Client: An arginine near the target's C-terminus stands out, because both antibody chains reach it. The target is a Mor transcription activator family protein from Lachnospiraceae, and the binder is an antibody Fv.

Target sequence: MSYKKADKILPKELLEMIQQYVEGESIYIPRRTEHRRSWGDGTGIRQEIAARNSMLYRDYQDGTDPHRLADKYCLSLKSVQRILLQERRK

Starting Fv: VH: EVQLVQSGAEVKKPGESLKISCKGSGYTFDDYAIGWVRQMPGKGLEWMGDILIEFDYPYYSEKFKVQVTISADKSISTAYLQWSSLKASDTAMYYCARVKNVLSGNLAYWGQGTLVTVSS VL: DIVMTQTPLSLSVTPGQPASISCRSSQSLLPKGGKNQLHWYLQKPGQSPQLLIYEASNRFEGVPDRFSGSGSGTDFTLKISRVEAEDVGVYYCMQAIQPPYTFGQGTKVEIK

Structure prediction before any mutation:
């Protein structure tokens, strides 16, 4: 299995988005299925992340604590806290 | 034991630059925000802004946004407050403080303060 | 900006007697499903501020149980059940629900 450095093959913006989910680890990226949508569409990924962050913030305002948000959205607690603070400060 | 140690007192003239420091120890520096609080002589406390260390993400009170720069160097567990051109009105005590919880903004651990005096 | 109003601004207390400090905000400090983002600090003469009470009612570690906080929304109270000489200084409330975080004007507590 070949090892490739993410910063050598991925655009910086996409790498930063991936780091919201995992960092400092190796991950397996599956082969694409027959799907027209591609990971190269930065605007689509940004829109999905923005929508996720808005939903996460709404859940927080509705009473869901950060640990449960981390579990629900598959994020680190640190990323949840950052997202919540950024959303609040808009 | 959580400690924040600030750089020593400064005496400056108007127009000079200044960078004061706040070194954190006794905890994982990257996990918390560091806030900066100003206290003008004989006055109350004013929140200037903070920095989310892990993300290198400063946030400024609008009052201070163009007057100071908040930054950090994770490699030496140190946060900074910086002026490019001091004014006499910048004469004050400056505290750094670490939150207990980022979302609550509760400033739990305080540095000893750095007195900055700006006079001709 | 959220305005934080403390009353009284100065308080002279006989040792052993209670003291009460009020803090009122111009907007609610209670987010949905959350805790009041109101914190109390003491600045003793010549010292840095120290956290006393966080989230309206929780004593910070090492804070004596004669200090208590109460209130919700826009009205908050710090009580000292029996004032001691070491309690002299300026007490500040602070909101942290939205930036800029803002402090009250301070309440100077003295022993008479």
């Amino acid at each position: 299995m070949s090892y490739k450095k993410a910063d050598k093959i991925l655009p910086k913006e996409l790498l930063e988005m991936i780091q919201q989910y995992v960092e400092g680890e190796s991950i397996y990226i599956p082969r694409r299925t027959e799907h027209r949508r591609s990971w190269g569409d930065g605007t689509g990924i940004r829109q999905e992340i923005a929508a996720r962050n808005s939903m996460l913030y709404r859940d927080y305002q509705d009473g869901t604590d950060p640990h449960r948000l981390a579990d629900k959205y598959c994020l680190s607690l640190k990323s949840v806290q950052r997202i919540l603070l950024q959303e609040r400060r808009k | 034991e959580v400690q924040l140690v600030q750089s020593g007192a400064e005496v400056k003239k108007p127009g000079e630059s200044l960078k004061i420091s706040c070194k954190g120890s006794g905890y994982t520096f990257d996990d918390y925000a560091i806030g900066w609080v100003r206290q003008m002589p004989g006055k109350g406390l004013e929140w200037m802004g903070d920095i989310l260390i892990e993300f290198d993400y400063p946030y400024y009170s609008e009052k201070f946004k163009v007057q100071v720069t908040i930054s950090a160097d994770k490699s030496i567990s140190t946060a900074y407050l910086q002026w490019s051109s001091l004014k006499a009105s910048d004469t004050a005590m400056y505290y750094c403080a670490r939150v207990k919880n980022v979302l609550s903004g509760n400033l739990a651990y305080w540095g000893q303060g750095t007195l900055v005096t700006v006079s001709s | 900006d959220i305005v934080m109003t403390q009353t009284p601004l100065s308080l002279s207390v006989t040792p052993g007697q209670p003291a009460s400090i009020s803090c009122r905000s111009s907007q609610s400090l209670l987010p949905k499903g959350g805790k009041n983002q109101l914190h109390w600090y003491l600045q003793k003469p010549g010292q840095s501020p120290q956290l006393l009470i966080y989230e309206a009612s929780n004593r910070f570690e090492g804070v004596p149980d004669r200090f208590s906080g109460s209130g919700s929304g826009t009205d908050f109270t710090l009580k000292i059940s029996r004032v001691e000489a070491e309690d002299v200084g300026v007490y500040y409330c602070m909101q942290a629900i939205q930036p800029p975080y803002t402090f009250g004007q301070g309440t100077k507590v003295e022993i008479k």

Consultant: That is Arg89. Target residues go unprefixed, while H: and L: mark the binder's heavy and light chains, each numbered sequentially. Every structure and outcome here is computed, not measured.

Arg89 forms a salt bridge with H:Asp50, hydrogen-bonds to L:Tyr101 and rests against H:Tyr59 and L:Pro99. Lys78 pairs with H:Asp31 and H:Glu54, while H:Leu103 covers Gln81, Leu84 and Leu85. Each design is made from and compared with the baseline, the best so far.

Client: What does H:p.Phe55Glu do?

Consultant: It is predicted to stabilize the complex greatly, and becomes the baseline. In CDR-H2, phenylalanine lies against Arg82, whereas glutamate forms a salt bridge with it. The backbone of H:Asp31 also gains a hydrogen bond to Arg82. This arginine apparently prefers an opposite charge to an aromatic ring.

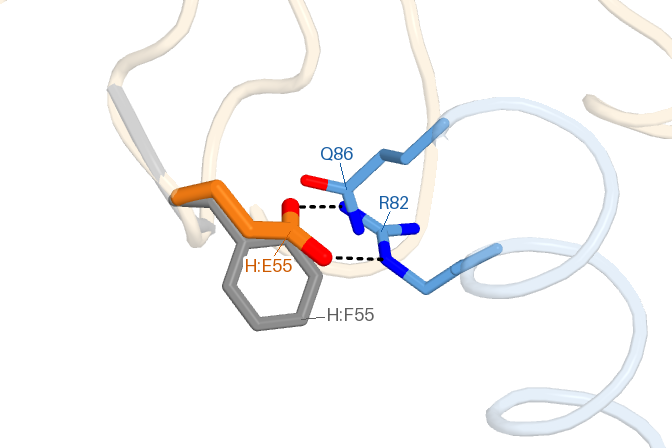
H:p.Phe55Glu near Arg82 and Gln86, with the old binder overlaid on the new pose, the old side chain gray, the new orange and target residues blue. These views use one predicted model apiece and draw its polar contacts as dashes; the text follows the consensus of the predictions, so the two can differ.

Client: And H:p.Asp30Thr + H:p.Tyr32His + H:p.Glu55Val?

Consultant: That design underperforms in silico. Both CDR-H1 positions lose their faint contact with Arg82, and valine cannot keep the salt bridge. The missing bridge is a likely cause, though it is not isolated here.

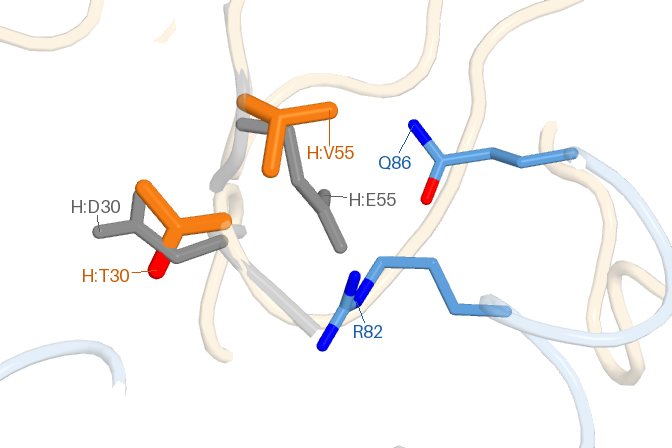
H:p.Glu55Val + H:p.Asp30Thr, shown with Arg82 and Gln86.

Client: How about H:p.Asp30Asn + H:p.Tyr59Asp?

Consultant: The predicted effect is strongly negative. H:Asn30 gives up a marginal contact with Arg82, while H:Asp59 stays against Arg89, as the tyrosine does, and adds a salt bridge. These contacts don't explain the drop, but they show that an extra charge pair guarantees nothing.

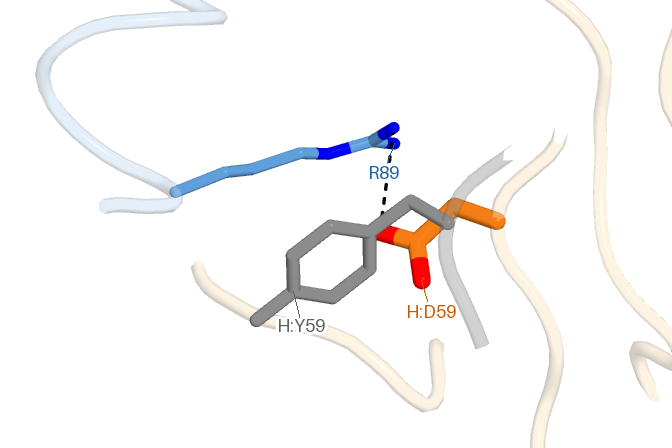
H:p.Tyr59Asp beside Arg89.

Client: What comes of H:p.Glu55Ile + L:p.Gly33Ala + L:p.Ile97Leu?

Consultant: It is inferior by the score. L:Ala33 sits more snugly than glycine against Tyr60, Gly63 and Thr64, and L:Leu97 preserves a backbone hydrogen bond to Arg88. However, H:Ile55 forfeits the Arg82 salt bridge, which probably outweighs the added packing.

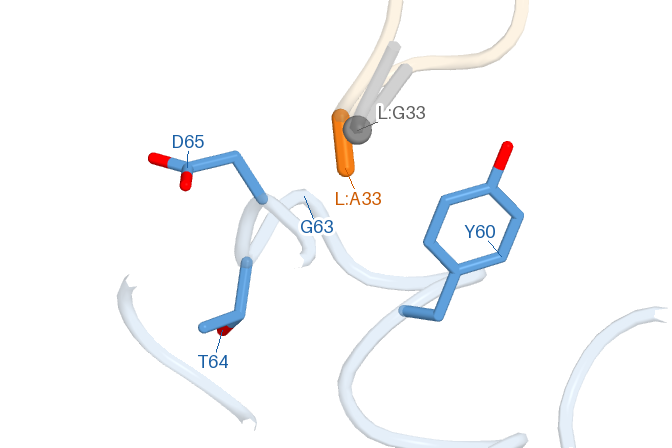
L:p.Gly33Ala with Tyr60, Gly63, Thr64 and Asp65.

Client: And H:p.Tyr57Glu + L:p.Pro31Asp + L:p.Lys32Pro?

Consultant: This outperforms the baseline in silico, and all three mutations carry forward. H:Glu57 hydrogen-bonds to Gln86, which the tyrosine only grazes. In CDR-L1, L:Asp31 replaces packing against Tyr60 with a hydrogen bond, and L:Pro32 rests on Tyr60 and Gln61, whereas the lysine meets Asp62. H:Asn101 also gains a hydrogen bond to Gln81. Better polar pairing plausibly helps, but no single mutation can take the credit.

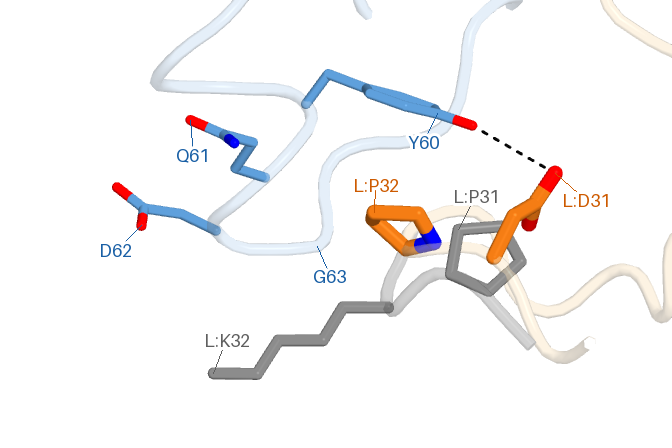
L:p.Lys32Pro + L:p.Pro31Asp, shown with Tyr60, Gln61, Asp62 and Gly63.

Client: How does H:p.Tyr32Arg + H:p.Tyr59Asn + H:p.Val102Tyr fare?

Consultant: It is predicted to destabilize the complex severely, and no reliable binding arrangement emerges. In the baseline, H:Tyr32 is near Lys78, H:Tyr59 lies on Arg89, and H:Val102 fits against Gln81 and Arg82. Charge repulsion, lost packing and crowding, respectively, are possible causes.

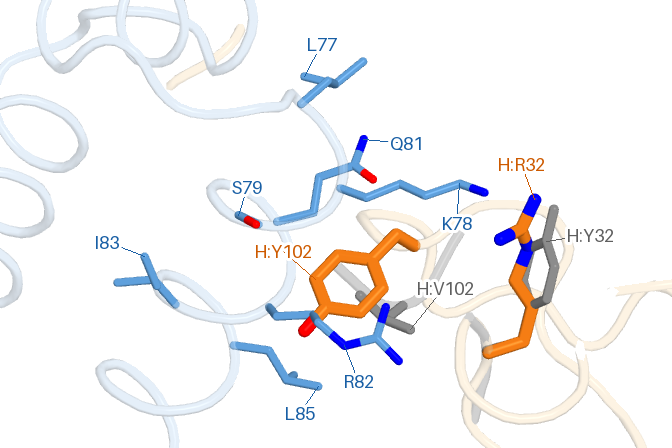
H:p.Val102Tyr + H:p.Tyr32Arg overlaid on the earlier pose, with target residues including Lys78, Gln81, Arg82 and Leu85.

Client: What about H:p.Asp31Asn + H:p.Tyr32Asn + L:p.Ala96Tyr?

Consultant: By the score, it is far inferior. Neutral H:Asn31 still touches Lys78 but loses the salt bridge, and H:Asn32 drops the tyrosine's faint contact there. L:Tyr96 adds hydrogen bonds to Arg88 and Arg89, where alanine only brushes Arg88, yet H:Leu52 comes off Leu85. The bulky ring may shift the fit.

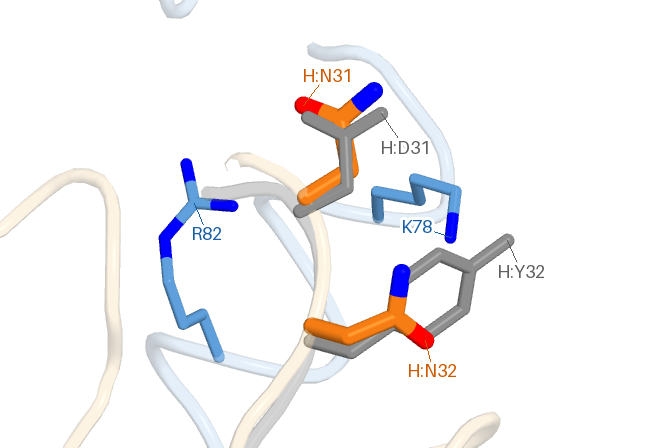
H:p.Asp31Asn + H:p.Tyr32Asn, shown with Lys78 and Arg82.

Client: And H:p.Tyr32Phe + L:p.Pro32Leu + L:p.Ile97Leu?

Consultant: Here the predicted effect is negative. H:Phe32 still skims Lys78, and L:Leu32 still meets Tyr60 and Gln61. But L:Asp31 loses its hydrogen bond to Tyr60, and L:Leu97 lacks the backbone bond to Arg88. Proline's rigidity may help position its neighbor.

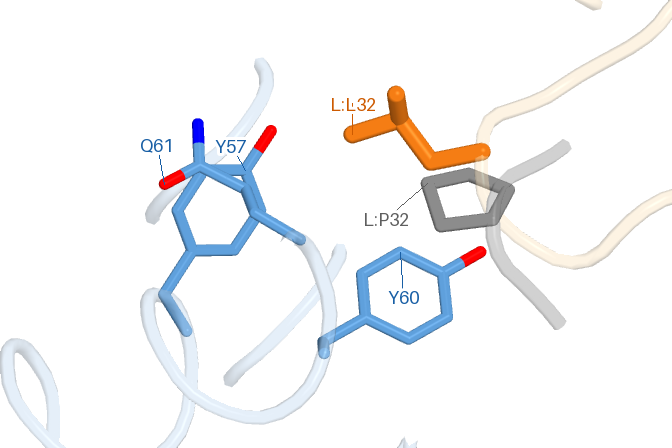
L:p.Pro32Leu with target Tyr57, Tyr60 and Gln61.

Client: What happens with H:p.Glu57Asp + H:p.Asn101Pro + L:p.Pro32Tyr?

Consultant: It underperforms badly in silico and cannot be placed on the target with confidence. A shorter acid may fall short of Gln86, proline lacks the amide that bonds to Gln81, and tyrosine may crowd Tyr60 and Gln61. All of that is inferred from the baseline's contacts.

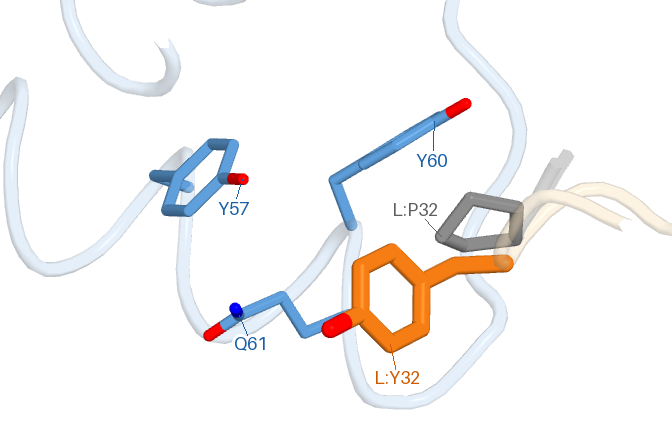
L:p.Pro32Tyr with target Tyr57, Tyr60 and Gln61.

Client: What does L:p.Tyr101Phe do alone?

Consultant: It is predicted to destabilize the complex. Removing this CDR-L3 hydroxyl removes the hydrogen bond to Arg89, leaving the ring scarcely in contact. L:Ile97 also loses its backbone bond to Arg88. As the only mutation, it points directly to the hydroxyl's value.

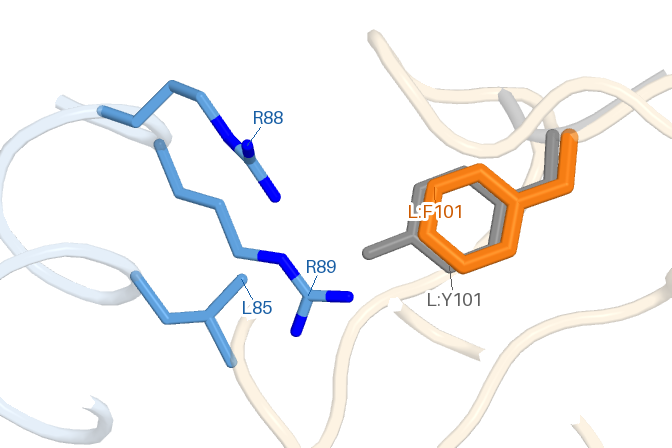
L:p.Tyr101Phe with Leu85, Arg88 and Arg89.

Client: And H:p.Glu57Asp + H:p.Leu103Ala?

Consultant: The predicted effect is large and negative, with no trustworthy pose. In the baseline, H:Leu103 of CDR-H3 nestles against Tyr60, Gln81 and Leu84, with a backbone hydrogen bond to Arg88. Alanine probably leaves that patch unfilled, although shortening the acid that reaches Gln86 may also contribute.

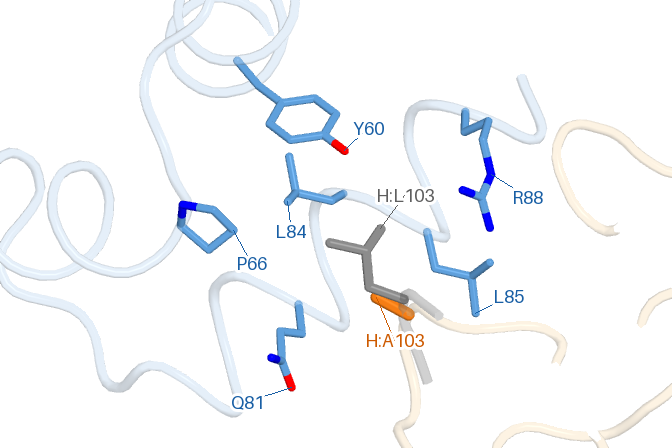
H:p.Leu103Ala with Tyr60, Pro66, Gln81, Leu84, Leu85 and Arg88.

Client: How about H:p.Lys100Glu + L:p.Gln37Phe?

Consultant: This design is superior by the score and becomes the baseline. Neither lysine nor glutamate at H:100 contacts the target steadily, and L:Phe37 just brushes Tyr60 and Arg88, which the glutamine does not. Elsewhere, H:Tyr32 settles onto Lys78, H:Val102 onto Leu85 and L:Asp31 onto Tyr60, while H:Asp31 loses its Lys78 salt bridge. Direct contacts explain little. Loop adjustment or a better charge match to this basic site may be responsible.

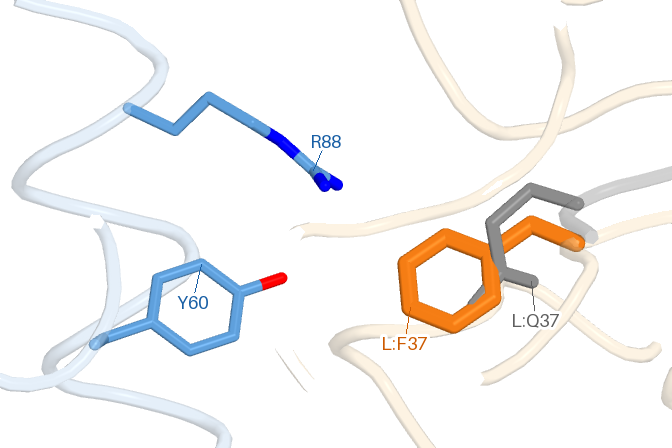
L:p.Gln37Phe with Tyr60 and Arg88.

Client: What comes of H:p.Val102Trp + L:p.Ala96Tyr?

Consultant: In silico, it underperforms by a wide margin. Valine fits against Gln81, Arg82 and Leu85, whereas tryptophan lies on Lys78 and Arg82, and H:Asn101 loses its bond to Gln81. L:Tyr96 exchanges alanine's faint Arg88 contact for a hydrogen bond to Arg89. Either large ring could be disturbing the fit.

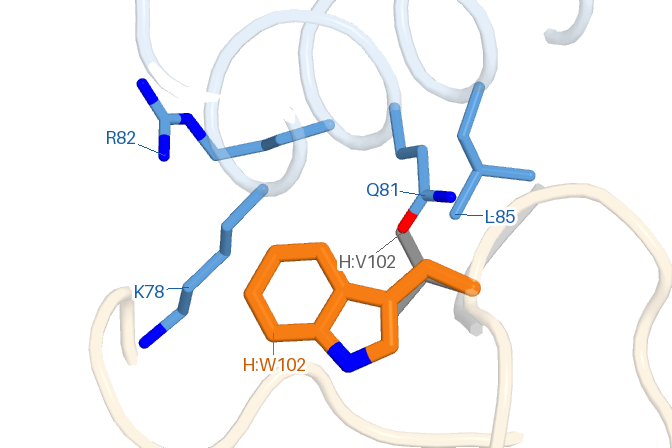
H:p.Val102Trp with Lys78, Gln81, Arg82 and Leu85.

Client: And H:p.Asp50Tyr + H:p.Val102Glu + L:p.Pro32Leu?

Consultant: These are predicted to destabilize the complex greatly, and the new contacts are too uncertain to describe. The design removes Arg89's acidic partner, puts a charge where valine meets Leu85, and replaces the proline beside Tyr60. Any of these could hurt.

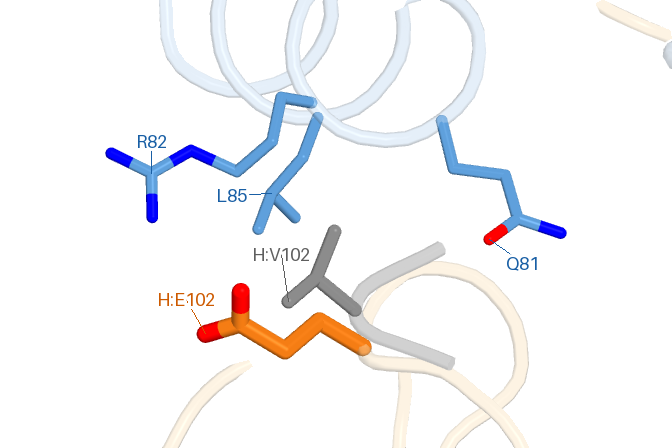
H:p.Val102Glu with Gln81, Arg82 and Leu85.

Client: How does H:p.Asp30Leu + H:p.Glu55Arg + H:p.Tyr59Lys fare?

Consultant: It is far inferior by the score, and its placement is unresolved. The baseline holds Arg82 through H:Asp30's backbone and H:Glu55's charge, with H:Tyr59 against Arg89. Positive side chains facing those arginines probably repel them.

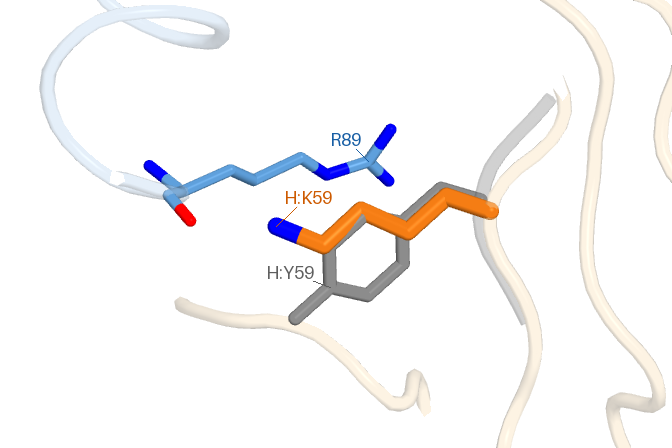
H:p.Tyr59Lys overlaid on the earlier pose, beside Arg89.

Client: Which design is best overall?

Consultant: The one carrying H:p.Phe55Glu + H:p.Tyr57Glu + H:p.Lys100Glu + L:p.Pro31Asp + L:p.Lys32Pro + L:p.Gln37Phe. It far outperforms the start in silico, with a confidently modelled interface.

Its sequence: VH: EVQLVQSGAEVKKPGESLKISCKGSGYTFDDYAIGWVRQMPGKGLEWMGDILIEEDEPYYSEKFKVQVTISADKSISTAYLQWSSLKASDTAMYYCARVENVLSGNLAYWGQGTLVTVSS VL: DIVMTQTPLSLSVTPGQPASISCRSSQSLLDPGGKNFLHWYLQKPGQSPQLLIYEASNRFEGVPDRFSGSGSGTDFTLKISRVEAEDVGVYYCMQAIQPPYTFGQGTKVEIK

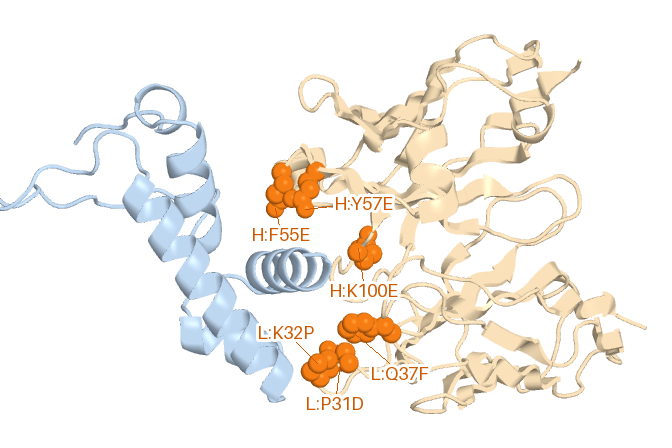
The whole final complex, with the target pale blue, the binder pale orange and side chains that differ from the start as orange spheres.

Client: So what does this target want from a binder?

Consultant: The predictions favor acids and hydrogen-bonding groups around a compact hydrophobic center. The clearest evidence, from single mutations, supports glutamate at H:55 for Arg82 and tyrosine at L:101 for Arg89.

Combined mutations suggest the rest. Arg89 appears to suit an acid at H:50 and an aromatic ring at H:59. Aliphatic H:Val102 and H:Leu103 cover the patch around Leu84 and Leu85, while H:Glu57 and H:Asn101 hydrogen-bond to Gln86 and Gln81. Tyr60 takes a hydrogen bond from L:Asp31 and packing from L:Pro32.

The predictions disfavor designs with hydrophobic residues at H:55, positive charges facing the basic helix, large rings at H:102 or L:96, or a trimmed H:103. A new salt bridge or hydrogen bond seems to pay only when the surrounding fit survives.